# Minibinder design against a Methanomicrobiales redox protein

The site on this Methanomicrobiales redox protein, a regulator of disulfide bond formation, posed a problem of mixed chemistry. Hydrophobic side chains lay among lysines and arginines on a mostly helical surface, beside a loop bearing an aspartate. A binder had to cover the nonpolar parts while accommodating the charges around them.

Target sequence: MRGADETIPDFSDLTCTNLMIRLKMLLKKAPDGTPVVCYVRRDQKDTVETPFSRSGYEVKVHKADTNRYRVSLTKCEEEPDL

Starting 73-residue minibinder: SADYFLKGSPKALKEMLRIARKEKDKDKAVAKIRKVLKENGFGGLSDDAIQEIAEMLYDLLRNDPDIIAMVEN

This is the structural model for those sequences.
């Protein structure tokens, strides 16, 4: 049921630049505290995790299958930088 | 859908960055970005959806240092 109810977008075919743009657009529109979830390739995983972790997002990453990782990004209530 | 276009068009992203930097009037910049989007495969989206995407791209391309750096590379 999980994939069928709310199809988690698979961004594994995006460039890292377009992936970052897409995620920032989704996070802009997401209600506070609502995670943005997607699938990415292994080589995209670190490109997403490090910048968002430094920017104060909660980042969760779980291996989904051989070539894909499920990434969850949630906006934190307080920004660490003043 | 529309995010597929963004993946496939690094020249369009660089052109939109150039527009966002040079055109100080936001409404004019967004109108030019919409034209770039339509020329690069957004023909199936409504004008309201293209406007929303163009406004978000304008904001990111002017204000987000990570996005700016990635588009320039």
């Amino acid at each position: 049921m999980r994939g069928a109810d709310e199809t988690i977008p698979d961004f594994s075919d995006l460039t890292c630049t377009n992936l970052m743009i897409r995620l920032k657009m989704l996070l802009k529109k997401a209600p506070d505290g609502t995670p943005v979830v997607c699938y990415v390739r292994r080589d995209q995983k670190d490109t997403v995790e490090t910048p968002f972790s430094r920017s104060g997002y909660e980042v969760k990453v779980h291996k989904a299958d051989t070539n894909r990782y499920r990434v969850s990004l949630t906006k934190c209530e307080e920004e660490p930088d003043l | 859908s529309a995010d597929y276009f963004l993946k496939g068009s690094p020249k369009a992203l660089k052109e939109m960055l150039r527009i966002a930097r040079k055109e100080k009037d936001k409404d004019k910049a967004v109108a030019k970005i919409r034209k770039v989007l339509k020329e690069n495969g957004f023909g199936g989206l409504s004008d309201d959806a293209i406007q929303e995407i163009a406004e978000m791209l304008y904001d990111l391309l002017r204000n987000d240092p990570d996005i700016i750096a990635m588009v320039e590379n």

All structures were computed, and every outcome was judged from those predicted interfaces rather than measured. Each candidate was made from the best design so far, called the current lead, and compared with it. All changes were in the binder.

Candidate 1. The change p.Ala2Phe replaced a loop residue that had no steady target contact. The prediction was essentially unchanged, and the starting design remained the current lead. The ring only grazed target Arg22, apparently covering too little surface to matter.

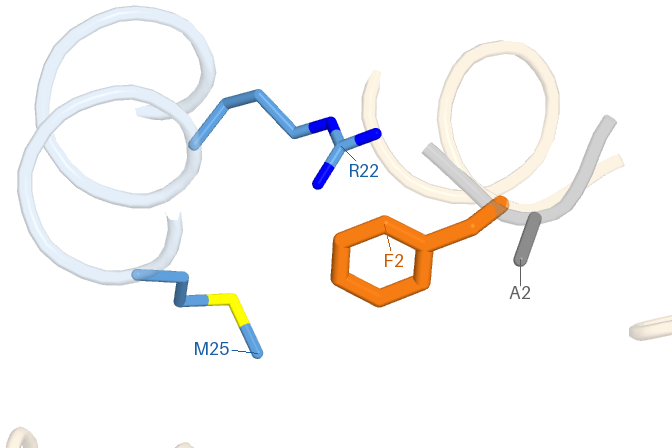
The change p.Ala2Phe near target Arg22 and Met25, with the old side chain gray, the new one orange and target residues blue. Each close-up shows one of several predicted models, with close polar atoms joined by dashes; the description keeps to bonds found in a majority of the models.

Candidate 2. In helix 3, p.Leu60Lys altered a leucine that packed against target Lys24. This candidate was expected to be a much weaker binder and was dropped. It could not be placed confidently on the target, plausibly because the new positive charge faced target Lys24 and Lys28.

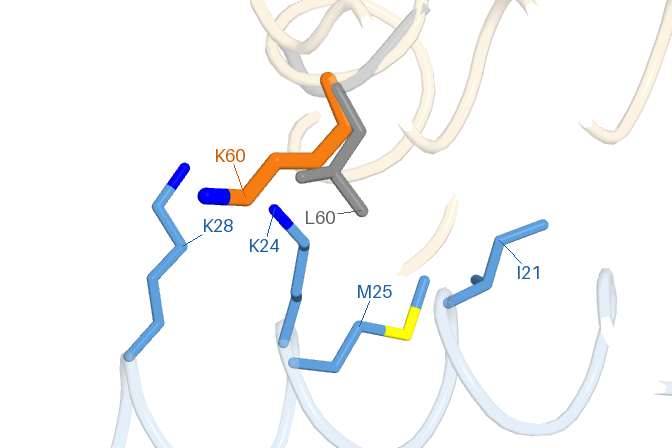
The change p.Leu60Lys laid onto the earlier pose, with target Ile21, Lys24, Met25 and Lys28.

Candidate 3. Loop residue Lys7, which packed on target Asp13 and formed a salt bridge with it, was exchanged in p.Lys7His. The candidate came out ahead in the prediction and became the current lead. His7 packed on target Leu14, and the backbone of binder Gly8 gained a hydrogen bond to target Asn18. A closer loop fit may have outweighed the lost ion pair.

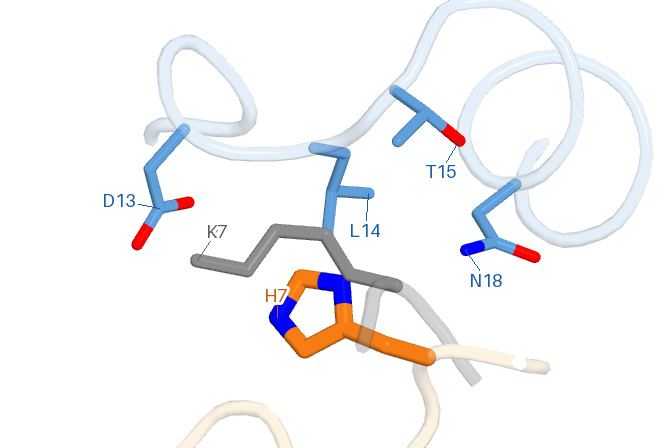
The change p.Lys7His with target Asp13, Leu14, Thr15 and Asn18.

Candidate 4. This combined p.Leu6Ile, p.Leu60Phe and p.Val71Met. Leu6 had rested on target Arg22 and Leu60 on Lys24, while Val71 in helix 4 skimmed Thr17. It came out behind in the prediction and was discarded. Phe60 packed on target Lys24 and Met25, Met71 packed on Thr17, and binder Asp66 gained contacts with Lys24 and Arg54. However, Ile6 had no steady contact, and binder Asp59 lost its salt bridge to target Lys28. Those losses may have dominated, though no change was isolated.

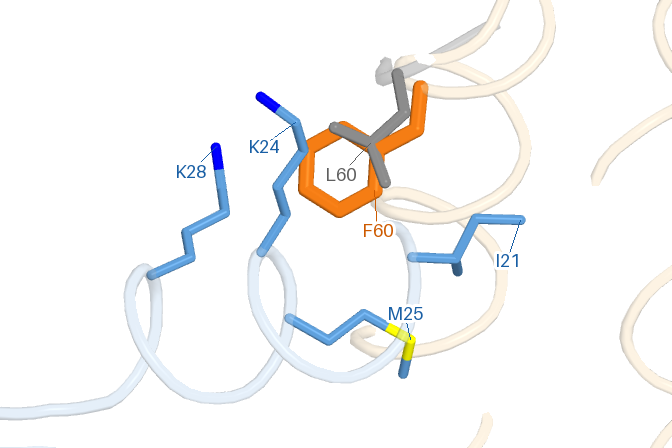
The change p.Leu60Phe with target Ile21, Lys24, Met25 and Lys28.

Candidate 5. With p.Glu52Gln, an amide replaced the helix 3 carboxylate that lay against target Lys29 and paired with its charge. A weaker binder was expected, so Glu52 stayed. Gln52 held no steady contact, and new packing of binder Phe5 on target Arg22 and Met25 apparently did not compensate for releasing Lys29.

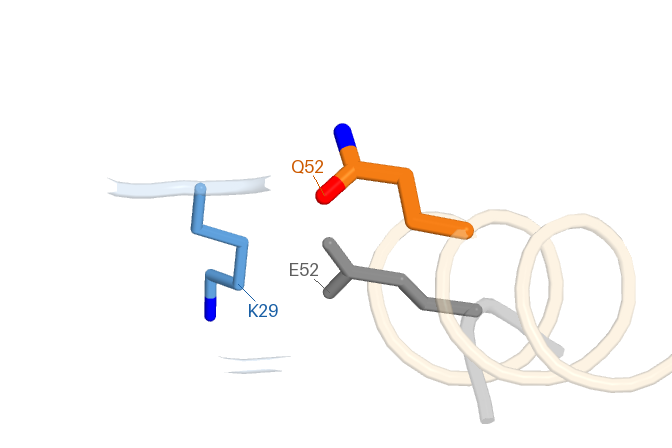
The change p.Glu52Gln with target Lys29.

Candidate 6. The change p.Met56Val shortened a helix 3 side chain that packed on target Met25 and Lys29. It fell behind the current lead in the prediction. Val56 touched target Met25 and Lys28 but not Lys29, and binder Ile53 settled against Met25. Valine's shorter reach and poorer helix propensity were both possible causes.

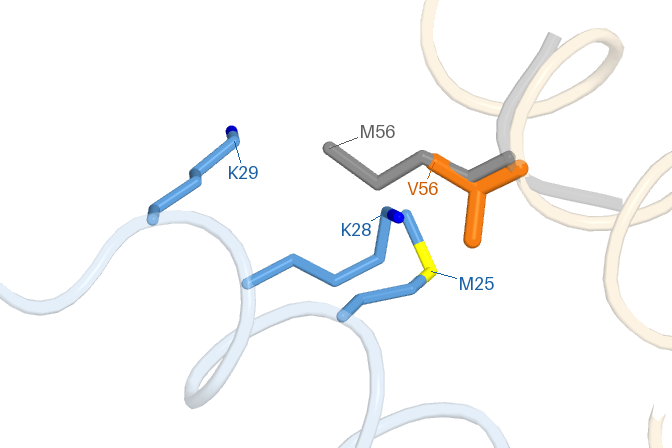
The change p.Met56Val with target Met25, Lys28 and Lys29.

Candidate 7. Here p.Ile53Leu accompanied p.Asp66Pro and p.Ile67Glu in helix 4. Ile53 had brushed target Met25, Asp66 had paired with Lys24, and Ile67 had packed on Met20, Ile21 and Lys24. The prediction put this candidate far behind, and it was dropped. No reliable binding arrangement emerged. Placing a carboxylate on a hydrophobic patch and removing a salt bridge were plausible but inseparable causes.

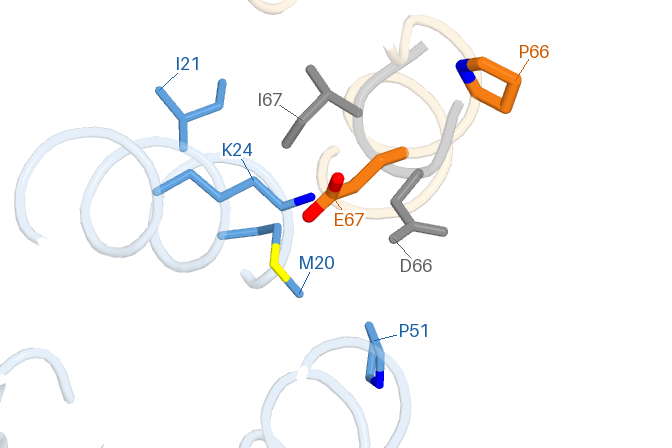
The changes p.Ile67Glu and p.Asp66Pro laid onto the earlier pose, with target Met20, Ile21, Lys24 and Pro51.

Candidate 8. The change p.Gly8Tyr added a side chain at a loop position that had contacted target Asn18 only through a backbone hydrogen bond. The candidate was expected to be a much stronger binder and became the current lead. Tyr8 kept that bond and packed on target Asn18 and Ile21, probably covering surface that glycine had left open.

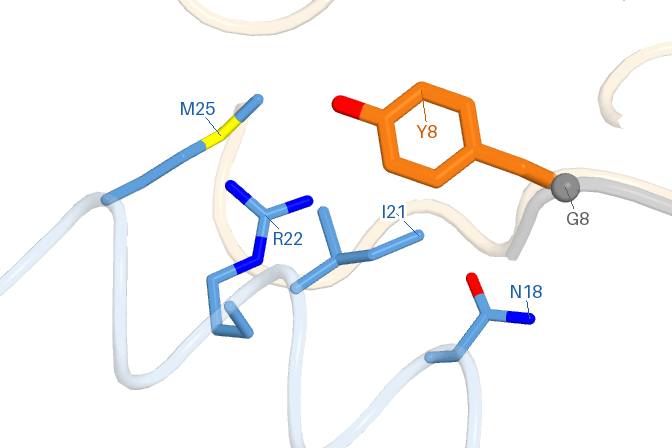
The change p.Gly8Tyr with target Asn18, Ile21, Arg22 and Met25.

Candidate 9. In helix 1, p.Leu13Val trimmed a residue that packed on target Ile21. The result was a weaker predicted binder, and Leu13 was retained. Val13 merely grazed target Thr17, although binder His7 gained packing on Asn18. Valine seemed too short to press against Ile21.

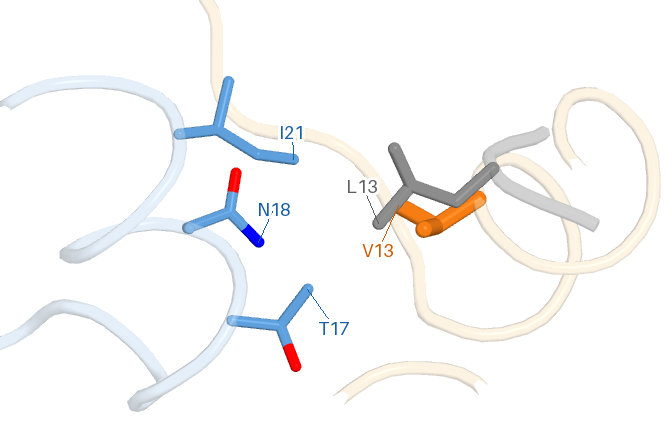
The change p.Leu13Val with target Thr17, Asn18 and Ile21.

Candidate 10. The changes were p.Asp3Gln, p.His7Leu and p.Leu13Gln. Asp3 had made a backbone hydrogen bond to target Arg22, His7 had packed on Asp13 and Leu14, and Leu13 had covered Ile21. The set came out far behind in the prediction and was discarded. Gln3 lacked steady contact, Leu7 only skimmed target Leu14 and Arg22, and Gln13 hydrogen-bonded to Asn18. That bond and new packing of binder Ile53 on target Met25 apparently could not offset the combined losses.

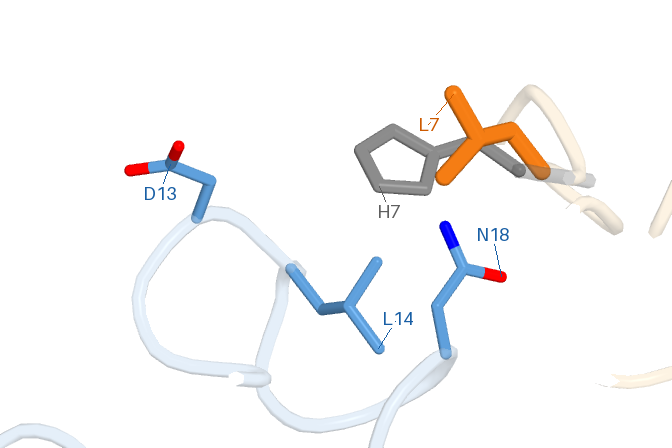
The change p.His7Leu with target Asp13, Leu14 and Asn18.

Candidate 11. The change p.Glu52Asp shortened the acid paired with target Lys29. The candidate was about level in the prediction, leaving the current lead in place. Asp52 kept the salt bridge, suggesting that the flexible lysine could meet either acid.

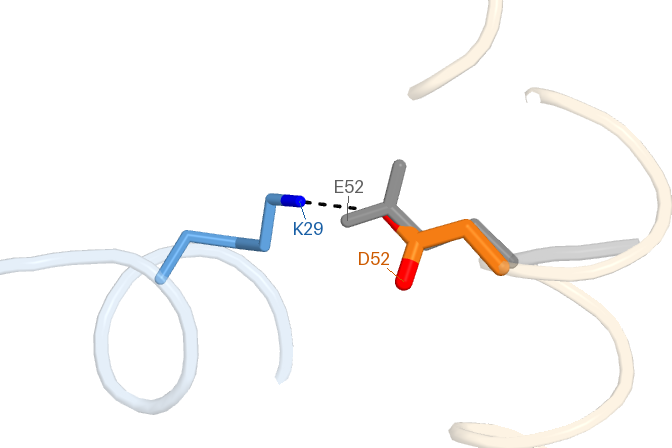
The change p.Glu52Asp with target Lys29.

Candidate 12. This brought together p.Tyr8Ser, p.Leu13Val and p.Val71Tyr. Tyr8 had engaged target Asn18 and Ile21, Leu13 had packed on Ile21, and Val71 had brushed Thr17. A much weaker binder was expected, and none of the changes was kept. Ser8 barely reached target Asn18, Val13 lightly touched Thr17, Asn18 and Ile21, and Tyr71 found no steady partner. Shrinking two side chains that covered Ile21 was the likely cost.

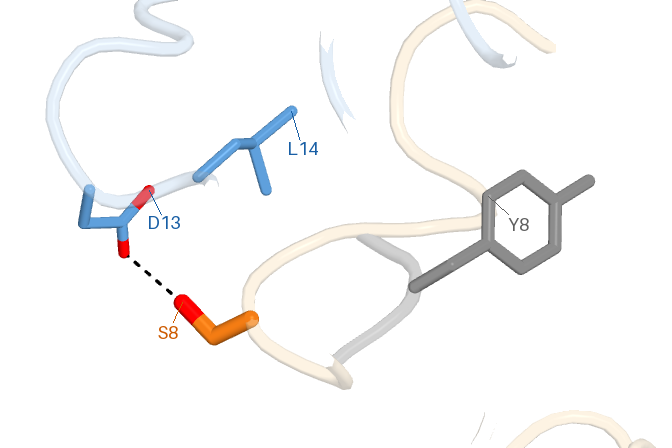
The change p.Tyr8Ser, with the old binder laid onto the new pose beside target Asp13 and Leu14.

Candidate 13. With p.Asp3Glu, the loop residue whose backbone bonded to target Arg22 grew by one methylene. The prediction showed no real difference, so Asp3 stayed. Glu3 only brushed target Pro9 and Arg22, while binder Glu52 gained packing on Lys29. The backbone bond appeared dispensable.

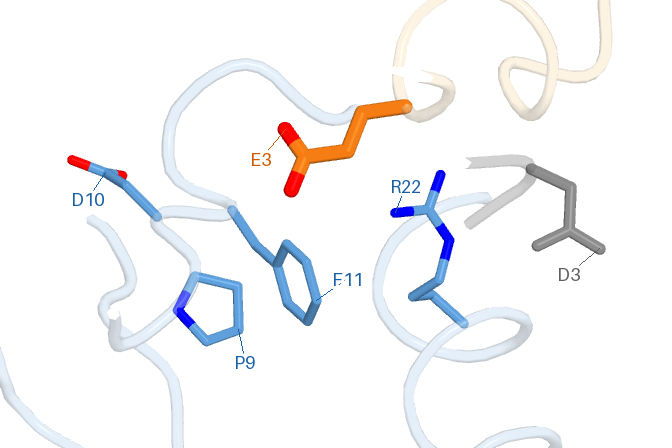
The change p.Asp3Glu, with the old binder laid onto the new pose beside target Pro9, Asp10, Phe11 and Arg22.

Candidate 14. The change p.Glu52Trp put an aromatic ring in place of the acid paired with target Lys29. It roughly tied with the current lead in the prediction and was not adopted. Trp52 packed on target Met25 and Lys29, while binder Met56 lost its Lys29 contact. Nonpolar packing seemed able to substitute for the salt bridge, whereas glutamine had supplied neither.

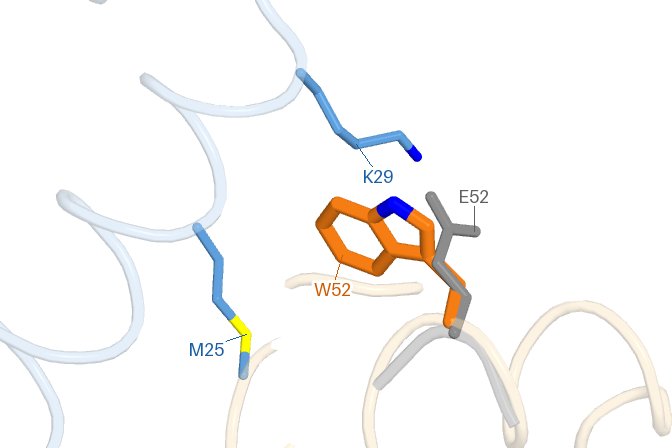
The change p.Glu52Trp with target Met25 and Lys29.

Candidate 15. This joined p.Tyr8Ser, p.Leu60Lys and p.Met70Ser. Tyr8 had contacted target Asn18 and Ile21, Leu60 had packed on Lys24 and Met25, and Met70 in helix 4 had covered Cys16, Thr17 and Met20. The candidate finished far behind in the prediction and was dropped. Its position on the target was uncertain. Lys60 alone had done the same in candidate 2, so the effect of the serines was unresolved.

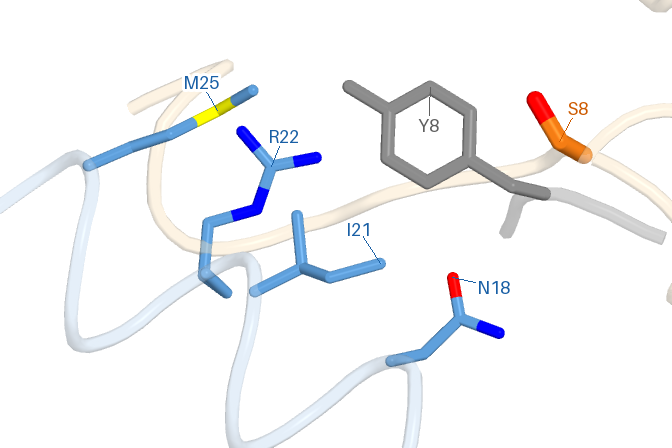
The change p.Tyr8Ser laid onto the earlier pose, with target Asn18, Ile21, Arg22 and Met25.

Candidate 16. Three aspartates were exchanged in p.Asp3Asn, p.Asp64Glu and p.Asp66Ser. Asp3 had bonded to target Arg22 through its backbone, while loop residue Asp64 and Asp66 had both paired with Lys24. This was expected to be a weaker binder and was not kept. Glu64 preserved its packing and salt bridge, but Asn3 lost steady contact, Ser66 only grazed target Met20, and binder Met70 left Cys16. Losing an acid beside Lys24 may have outweighed new contacts from binder Phe5 to target Arg22 and His7 to Asn18.

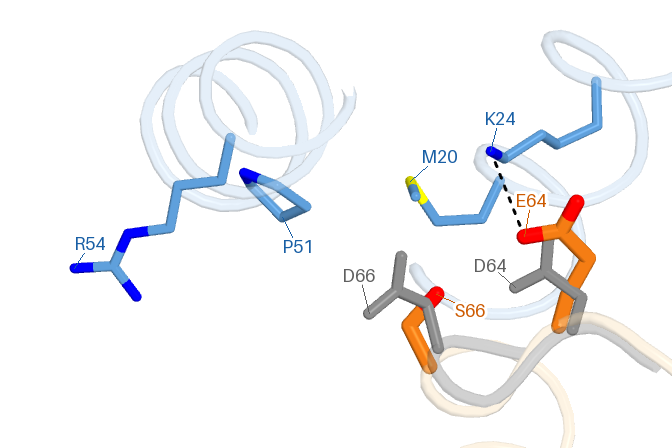
The changes p.Asp64Glu and p.Asp66Ser with target Met20, Lys24, Pro51 and Arg54.

Candidate 17. The N-terminal loop received p.Ala2Pro, p.Phe5Pro and p.Leu6Asn. Ala2 had lacked steady contact, Phe5 had packed on target Phe11, and Leu6 had skimmed Asn18 and Arg22. The candidate came out ahead in the prediction and became the current lead. Asn6 packed on target Leu14 and Arg22 and hydrogen-bonded to the latter. Pro5 brushed Arg22, and Pro2 had no steady partner. The new bond and a stiffer loop may both have helped, but their effects were not separated.

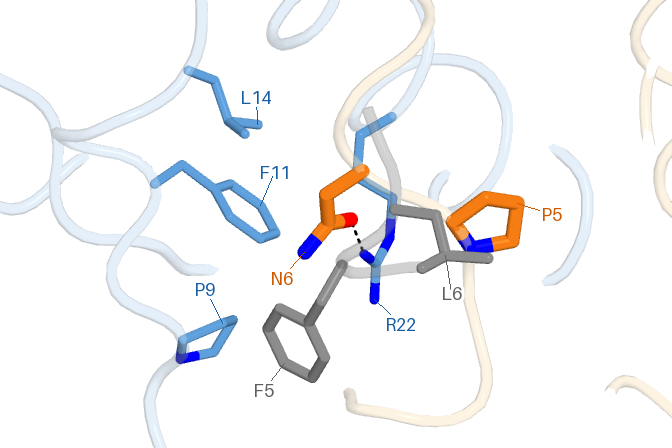
The changes p.Leu6Asn and p.Phe5Pro with target Pro9, Phe11, Leu14 and Arg22.

Candidate 18. This combined p.Ser1Trp, p.Tyr4Gln and p.Ile53Val. Ser1 had made no steady contact, Tyr4 had packed on target Arg22 and hydrogen-bonded to Lys29, and Ile53 had grazed Met25. It was expected to be a much weaker binder and was discarded. Gln4 packed on and bonded to target Arg22 but missed Lys29. Trp1 found no partner, Val53 still grazed Met25, and binder Leu60 gained packing there. Losing the tyrosine may have mattered, though the contacts did not explain so large a drop.

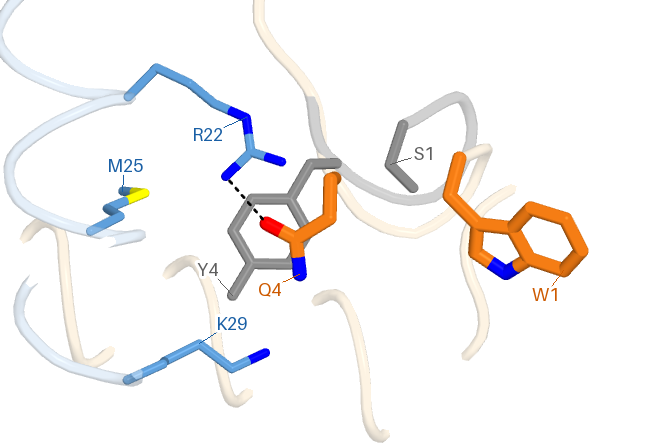
The changes p.Tyr4Gln and p.Ser1Trp with target Arg22, Met25 and Lys29.

The best design overall was candidate 17, carrying p.Ala2Pro, p.Phe5Pro, p.Leu6Asn, p.Lys7His and p.Gly8Tyr. It came out far ahead of the starting design in the prediction, with a confidently modelled interface.

Final sequence: SPDYPNHYSPKALKEMLRIARKEKDKDKAVAKIRKVLKENGFGGLSDDAIQEIAEMLYDLLRNDPDIIAMVEN

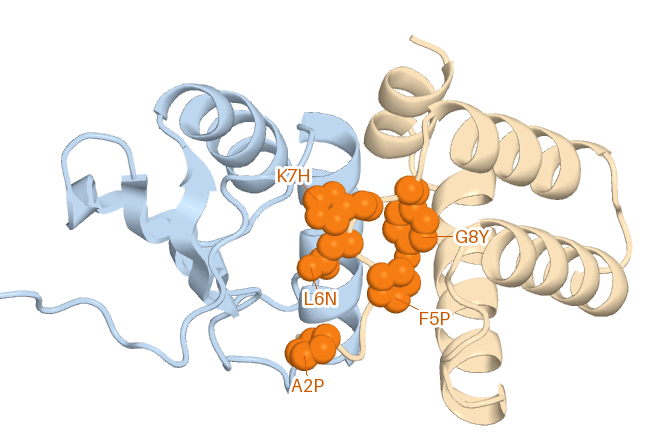
The final complex, with the target pale blue, the binder pale orange and side chains that differ from the start as orange spheres.

The predictions favored generous nonpolar coverage of the target helix. Binder Tyr8 and Leu13 covered target Ile21, Met56 and Leu57 covered Met25, and Leu60 lay against Lys24. Binder Ile67 and Met70 extended the packing toward target Met20 and Cys16. Acids at binder positions 59, 64 and 66 paired with target Lys28, Lys24 and Arg54, while position 52 accepted an acid or tryptophan against Lys29. In the binder loop, the favored arrangement had His7 against target Asp13 and Leu14, with Tyr4 and Asn6 engaging Arg22.

The predictions disfavored lysine at binder position 60, glutamine at 52 and valine at 13 or 56. Combinations containing Ser8, Ser66 or Glu67 also fared poorly, though the individual effects were uncertain.